Side-chain requirements of a nanobody against a KANL3/Tex30 hydrolase-like protein

The surface covered by the nanobody ran from a helix, through a short loop with an accessible backbone, onto a neighbouring strand. It belonged to a KANL3/Tex30 alpha/beta hydrolase-like domain-containing protein from Actinomycetota, of which the sequence may represent one domain. All structures were computed, and every verdict on binding was a prediction drawn from a modelled interface, not a measurement.

Target sequence: MATVRASAADLAARLEVDTDRILVGGRSMGGRMCSMAVADGLRVGGLVLVSYPLHPPGRPERLRTEHFRELDVPCLFVTGRRDAFATPAELEREVAAIPGPVTVQIIDGDHSLRRHDDEVADLVVRWLASAFEVVGA

Starting nanobody: EVQLVESGGGLVQAGGSLRLSCAASGSNISTNFMRWYRQAPGKQRELVASITSDDDTYYVDSVKGRFTISRDNAENTLYLQMNSLKPEDTAVYYCWDNGAFSNFRTYWGQGTQVTVSS

Residues were numbered sequentially along each chain, without an antibody scheme. In the starting model, CDR1 and CDR2 met the target between E92 and G100, framework residues lay against target P99, and CDR3 reached target V104 and Q105 and the stretch from L123 to S130. Each step made substitutions in the working design, the best obtained up to then, and was compared with it.

1. N to L at position 103 altered a CDR3 residue that only grazed target T103 and Q105. The substitution was predicted to be damaging. The variant could not be placed reliably on the target, and the faint original contacts did not explain why.

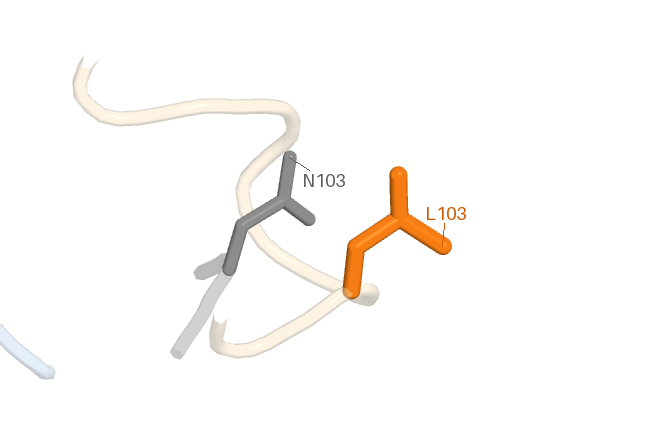
N to L at position 103 is overlaid on the earlier pose, with the old side chain gray and the new orange; target residues, blue in close-ups, are too distant to appear. Each close-up shows one of several predicted models, with close polar atoms joined by dashes; the text follows the consensus of the predictions, so the two can differ.

2. Also in CDR3, R to S at position 105 removed an arginine that brushed target S130. This was predicted to be tolerated, with no real change, and the working design kept its arginine. Serine only skimmed target Q105, suggesting that neither residue contributed much.

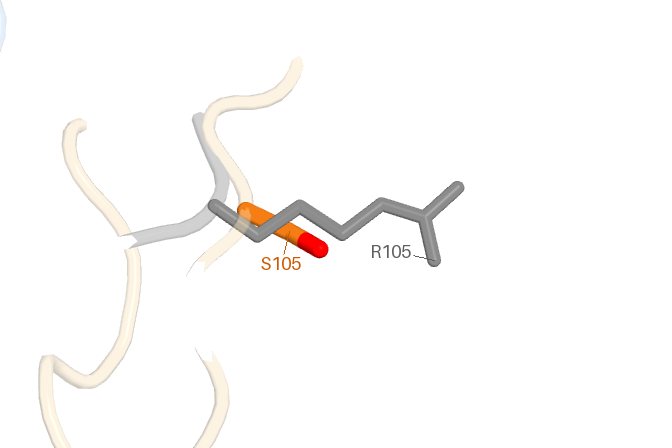
R to S at position 105 is shown with the old binder overlaid on the new pose and no target residue near enough to draw.

3. The CDR2 tyrosine resting on target A96 and A97 was changed by Y to I at position 58. The prediction was that this would be severely damaging. No dependable pose emerged; a flat ring probably covered the two small alanines better than a short, branched chain could.

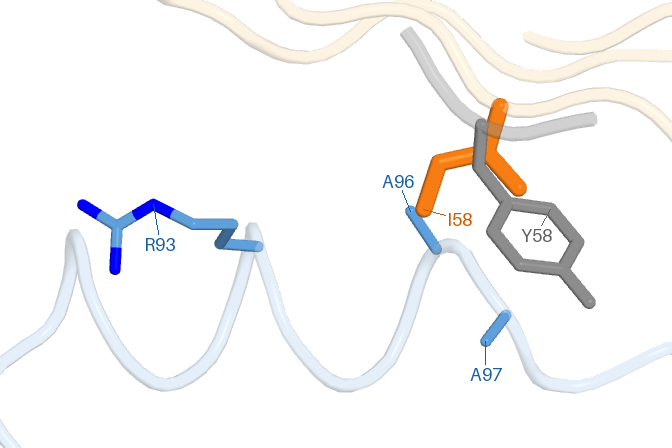
Y to I at position 58 is shown with target R93, A96 and A97.

4. Y to L at position 58 was combined with F to Y at position 104. The tyrosine had covered target A96 and A97, while the phenylalanine lay against target Q105, L123, R126 and W127 and made a backbone hydrogen bond to S130. Together they were predicted to be strongly damaging. The pose became uncertain, and although losing the ring at position 58 may have sufficed, the two effects could not be separated.

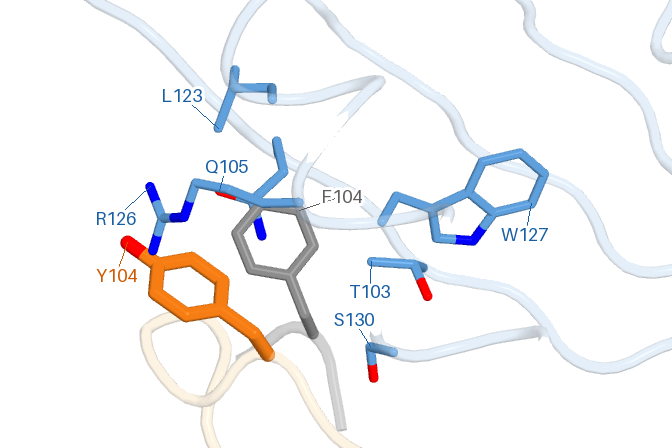
F to Y at position 104 is overlaid on the earlier pose, with target T103, Q105, L123, R126, W127 and S130.

5. T to N at position 52 replaced a CDR2 threonine that leaned on target E92. A heavily damaging effect was predicted. The model settled on no convincing arrangement, possibly because asparagine, though still polar, lacked the compact branched shape of threonine.

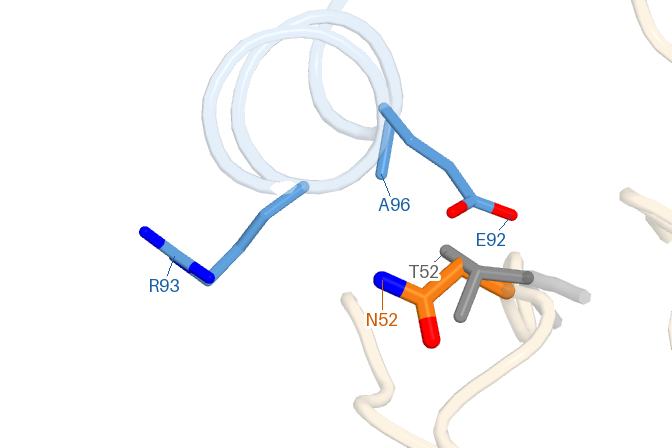
T to N at position 52 appears beside target E92, R93 and A96.

6. Next came S to L at position 53, where serine hydrogen-bonded to target E92 through both backbone and side chain. Leucine was predicted to be tolerated, leaving matters much as before, and was not retained. It scarcely reached E92, and binder T52 lost its contact there, while binder F104 gained one with target T103. That gain may have offset the losses.

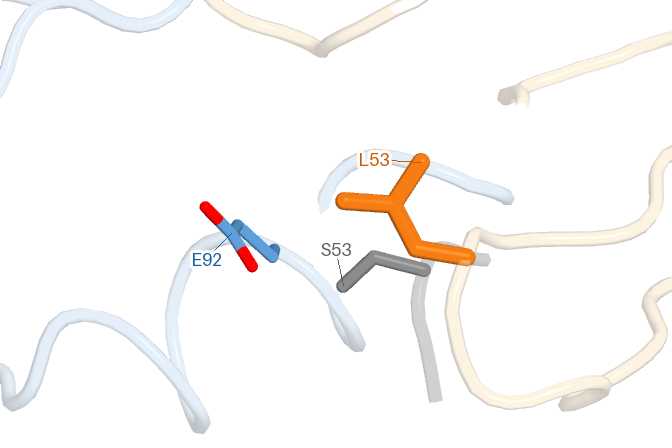
S to L at position 53 is shown with target E92.

7. S to F at position 50 enlarged a residue that sat against target A96 and hydrogen-bonded to its backbone. This was predicted to be very damaging. No reliable pose was found, consistent with a close fit that suited a small hydroxyl and left little room for a ring.

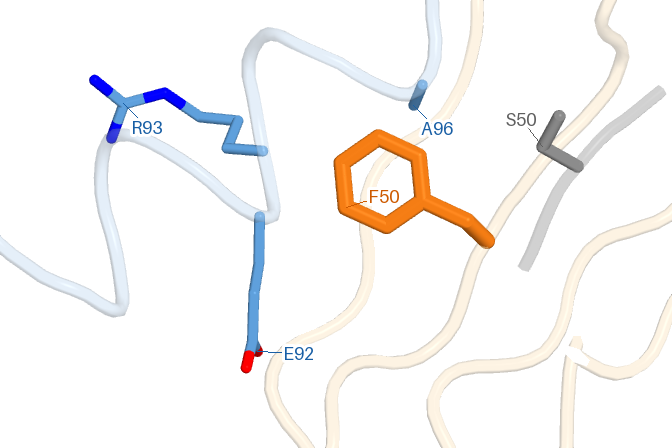
S to F at position 50 appears with target E92, R93 and A96.

8. T to S at position 52 removed one methyl group from the residue lying on target E92. The step was predicted to be severely damaging, and the binder's placement became uncertain. Since the hydroxyl remained, the methyl probably mattered, either for packing or for holding the loop in shape.

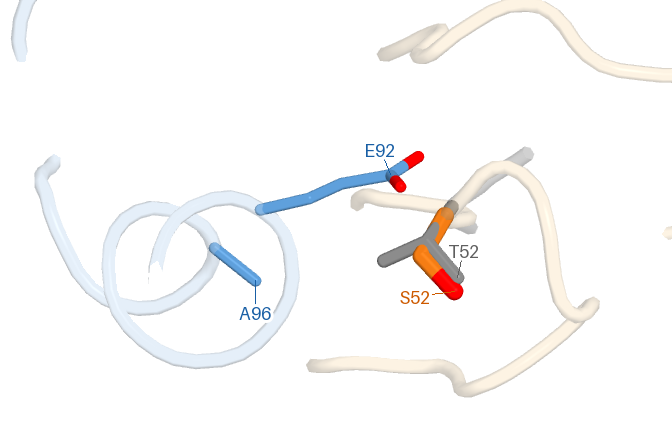
T to S at position 52 is shown with target E92 and A96.

9. Y to D at position 58 exchanged the ring over target A96 and A97 for a short acidic group. Aspartate was predicted to be damaging, and it gave no trustworthy pose. Like the aliphatic replacements, it presumably could not supply the broad face that tyrosine offered the helix.

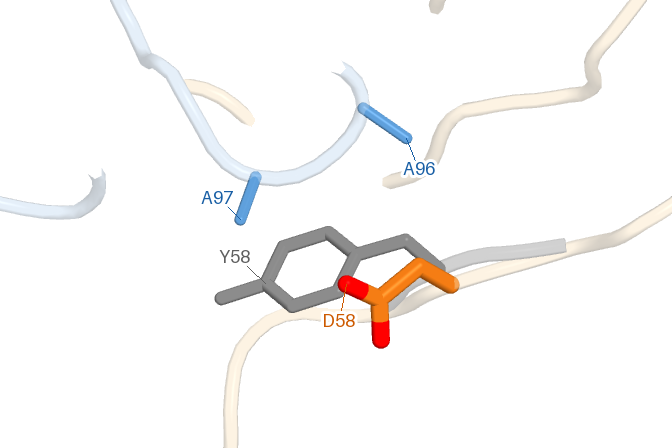
Y to D at position 58 is overlaid on the earlier pose, with target A96 and A97.

10. In CDR3, N to H at position 98 changed a residue in marginal contact with target V102 and T103. It was predicted to be strongly advantageous and entered the working design. Histidine packed against target T103 and V104 and hydrogen-bonded to the V104 backbone. Its larger polar ring apparently spanned a gap to the strand that asparagine had left open.

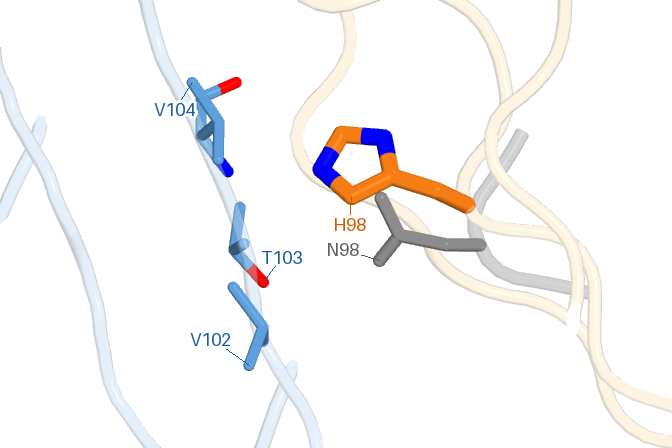
N to H at position 98 appears with target V102, T103 and V104.

11. S to V at position 50 was paired with F to W at position 101. The serine had touched target A96 and bonded to its backbone, and the phenylalanine had contacted target E92, V104 and I106. The pair was predicted to be highly damaging. Valine kept the packing but lost the hydrogen bond, and tryptophan retained only E92 and V104. Binder F104 left target L123 and W127, although binder W108 gained target P101. Either enlargement could have disturbed the fit.

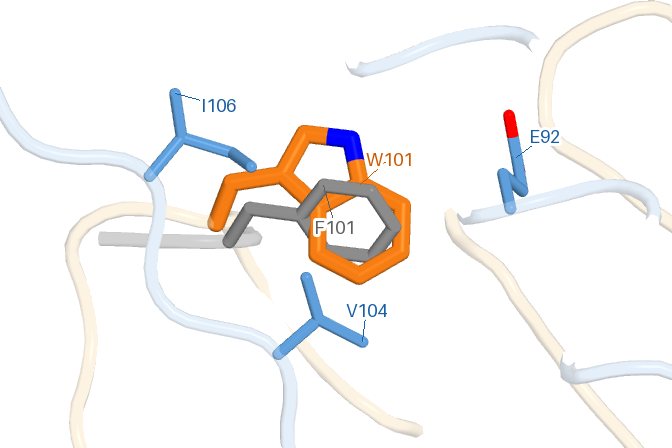
F to W at position 101 is shown with target E92, V104 and I106.

12. A to I at position 100 lengthened a CDR3 side chain that had no lasting target contact. Predicted to be advantageous, it was carried forward. Isoleucine lay against target E92 and V104, while binder F101 moved from target V104 and I106 to P88, and binder F104 lost target W127. The added hydrocarbon probably filled space between helix and strand.

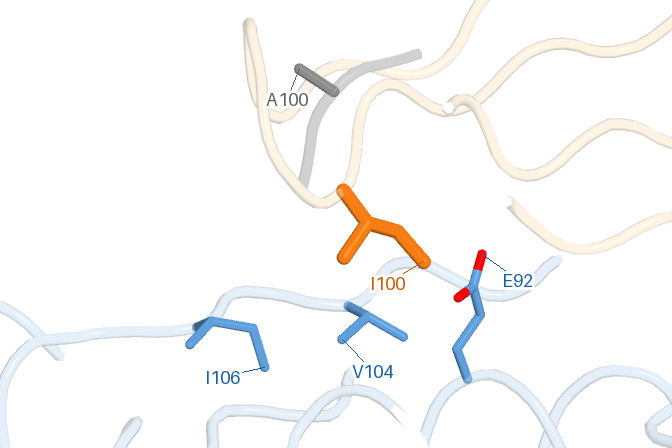
A to I at position 100 appears with target E92, V104 and I106.

13. T to R at position 52 put a long, positive side chain where threonine met target E92. The result was predicted to be strongly damaging, with no credible pose. Any attraction to the glutamate seemed insufficient to make up for the change in size and shape.

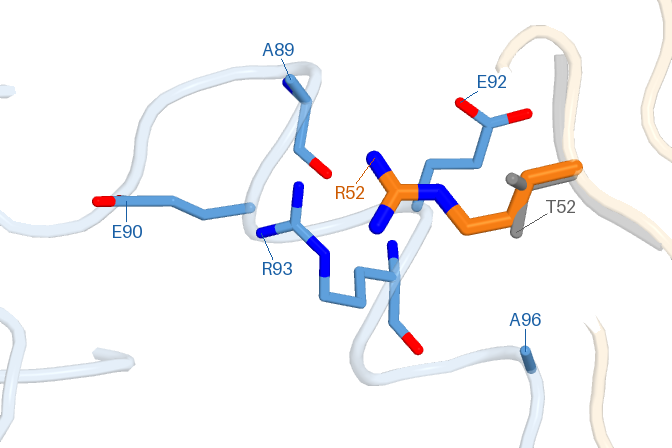
T to R at position 52 is overlaid on the earlier pose, with target A89, E90, E92, R93 and A96.

14. T to I at position 52 kept the branching of the residue against target E92 but removed its hydroxyl. A severely damaging effect was predicted. Isoleucine touched target E92 and R93, and binder F101 and F104 regained target V104 and W127, respectively. However, binder Y37 lost a hydrogen bond to the target G100 backbone, binder W96 left target V102, and binder I100 left E92. The extra bulk may have shifted how the whole nanobody sat.

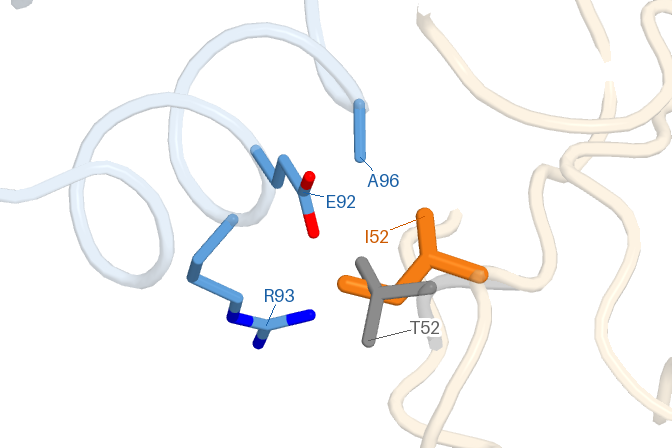
T to I at position 52 is shown with target E92, R93 and A96.

15. D to Q at position 56 accompanied F to Y at position 101. The CDR2 aspartate had formed a salt bridge with target R93, and the phenylalanine had rested on target P88. The combination was predicted to be advantageous, and both joined the working design. Glutamine packed against R93 without the charge pair, while tyrosine kept P88 and added a hydrogen bond to target E92. That bond was a plausible source of the gain, but neither substitution was tested alone.

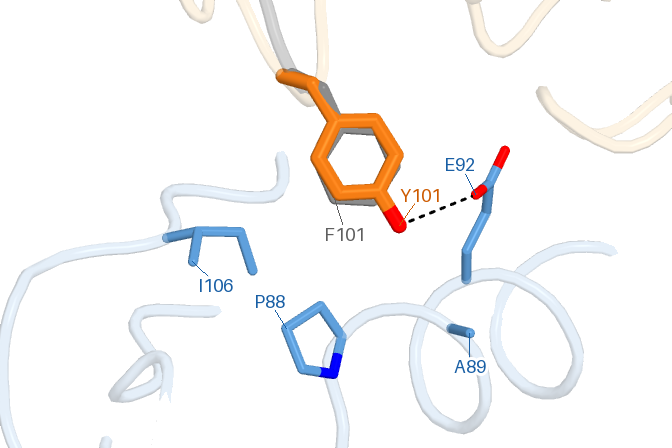
F to Y at position 101 appears with target P88, A89, E92 and I106.

16. N to S at position 28, in CDR1, and N to S at position 103 changed two residues without persistent target contacts. They were predicted to be very damaging together. Binder S103 formed a backbone hydrogen bond to target Q105, and binder Y101 and F104 gained target V104 and L123, respectively. Yet binder W96 and I100 lost their packing, and binder D54 approached the like-charged target E92. An indirect change in loop shape, from either substitution, seemed likely.

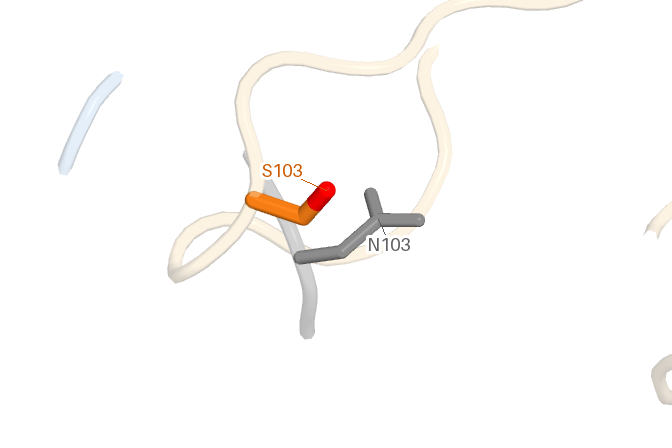
N to S at position 103 is shown with no target residue near enough to draw.

17. N to H at position 32, a CDR1 site with no stable target contact, was made alongside T to I at position 52, where threonine touched target E92. This step was predicted to be damaging. Histidine remained unengaged, isoleucine met target E92 and R93, and binder F33 lost its contact with E92. Isoleucine was the likelier cause, given its earlier result alone.

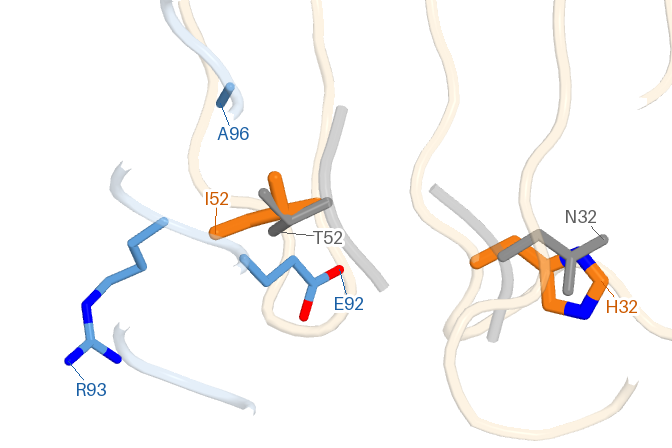
T to I at position 52 and N to H at position 32 appear with target E92, R93 and A96.

18. T to I at position 52 was joined by R to Y at position 105; the threonine lay on target E92, and the arginine had no steady partner. The pair was predicted to be tolerated, with essentially no net change, and was not adopted. Isoleucine again met target E92 and R93, and binder F33 again lost E92. Tyrosine settled on target S130, while binder F104 traded its backbone bond to target Q105 for packing against L123, R126 and W127. These CDR3 contacts may have compensated for a cost at position 52.

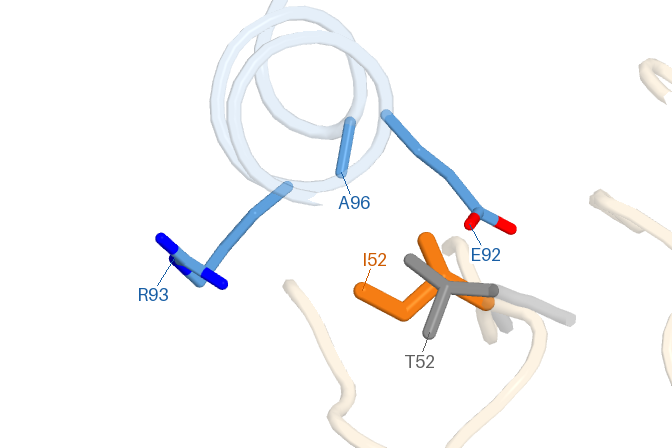
T to I at position 52 is shown beside target E92, R93 and A96.

The best design overall was that of step 15, which was predicted to bind far better than the starting nanobody. It carried Q56, H98, I100 and Y101.

Final sequence: EVQLVESGGGLVQAGGSLRLSCAASGSNISTNFMRWYRQAPGKQRELVASITSDDQTYYVDSVKGRFTISRDNAENTLYLQMNSLKPEDTAVYYCWDHGIYSNFRTYWGQGTQVTVSS

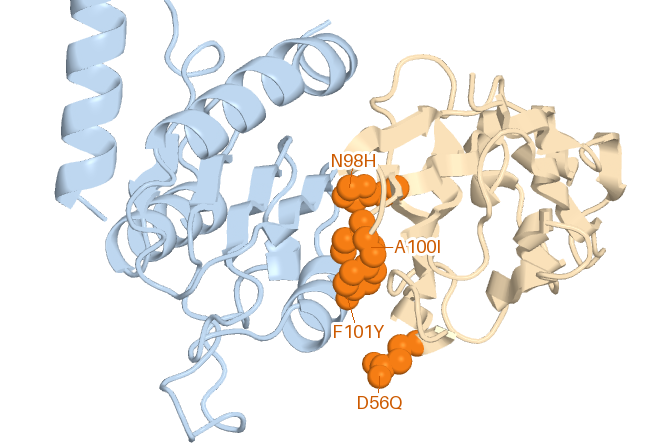
The final complex is shown with the target pale blue, the binder pale orange and the side chains that differ from the start as orange spheres.

The predictions favoured a binder that fitted the target helix closely and reached across to the strand. Along the helix, they preferred a small hydrogen-bonding serine at binder position 50 against target A96, threonine at 52 against target E92, and a tyrosine ring at 58 over target A96 and A97. Binder F33 also covered the helix, and binder R35 bonded to the backbone of target V95, A96, I98 and G100, although neither was varied.

In CDR3, the favoured residues were a polar ring at 98 bonding to the target V104 backbone and a branched hydrophobic chain at 100 between target E92 and V104. Tyrosine at 101, meeting target P88 and E92, was favoured in company with glutamine at 56. The predictions argued against enlarging binder S50, replacing binder T52 on its own, or removing the ring of binder Y58. They also advised caution at binder N103, where both variants carrying a substitution fared worse despite its scant contact with the target.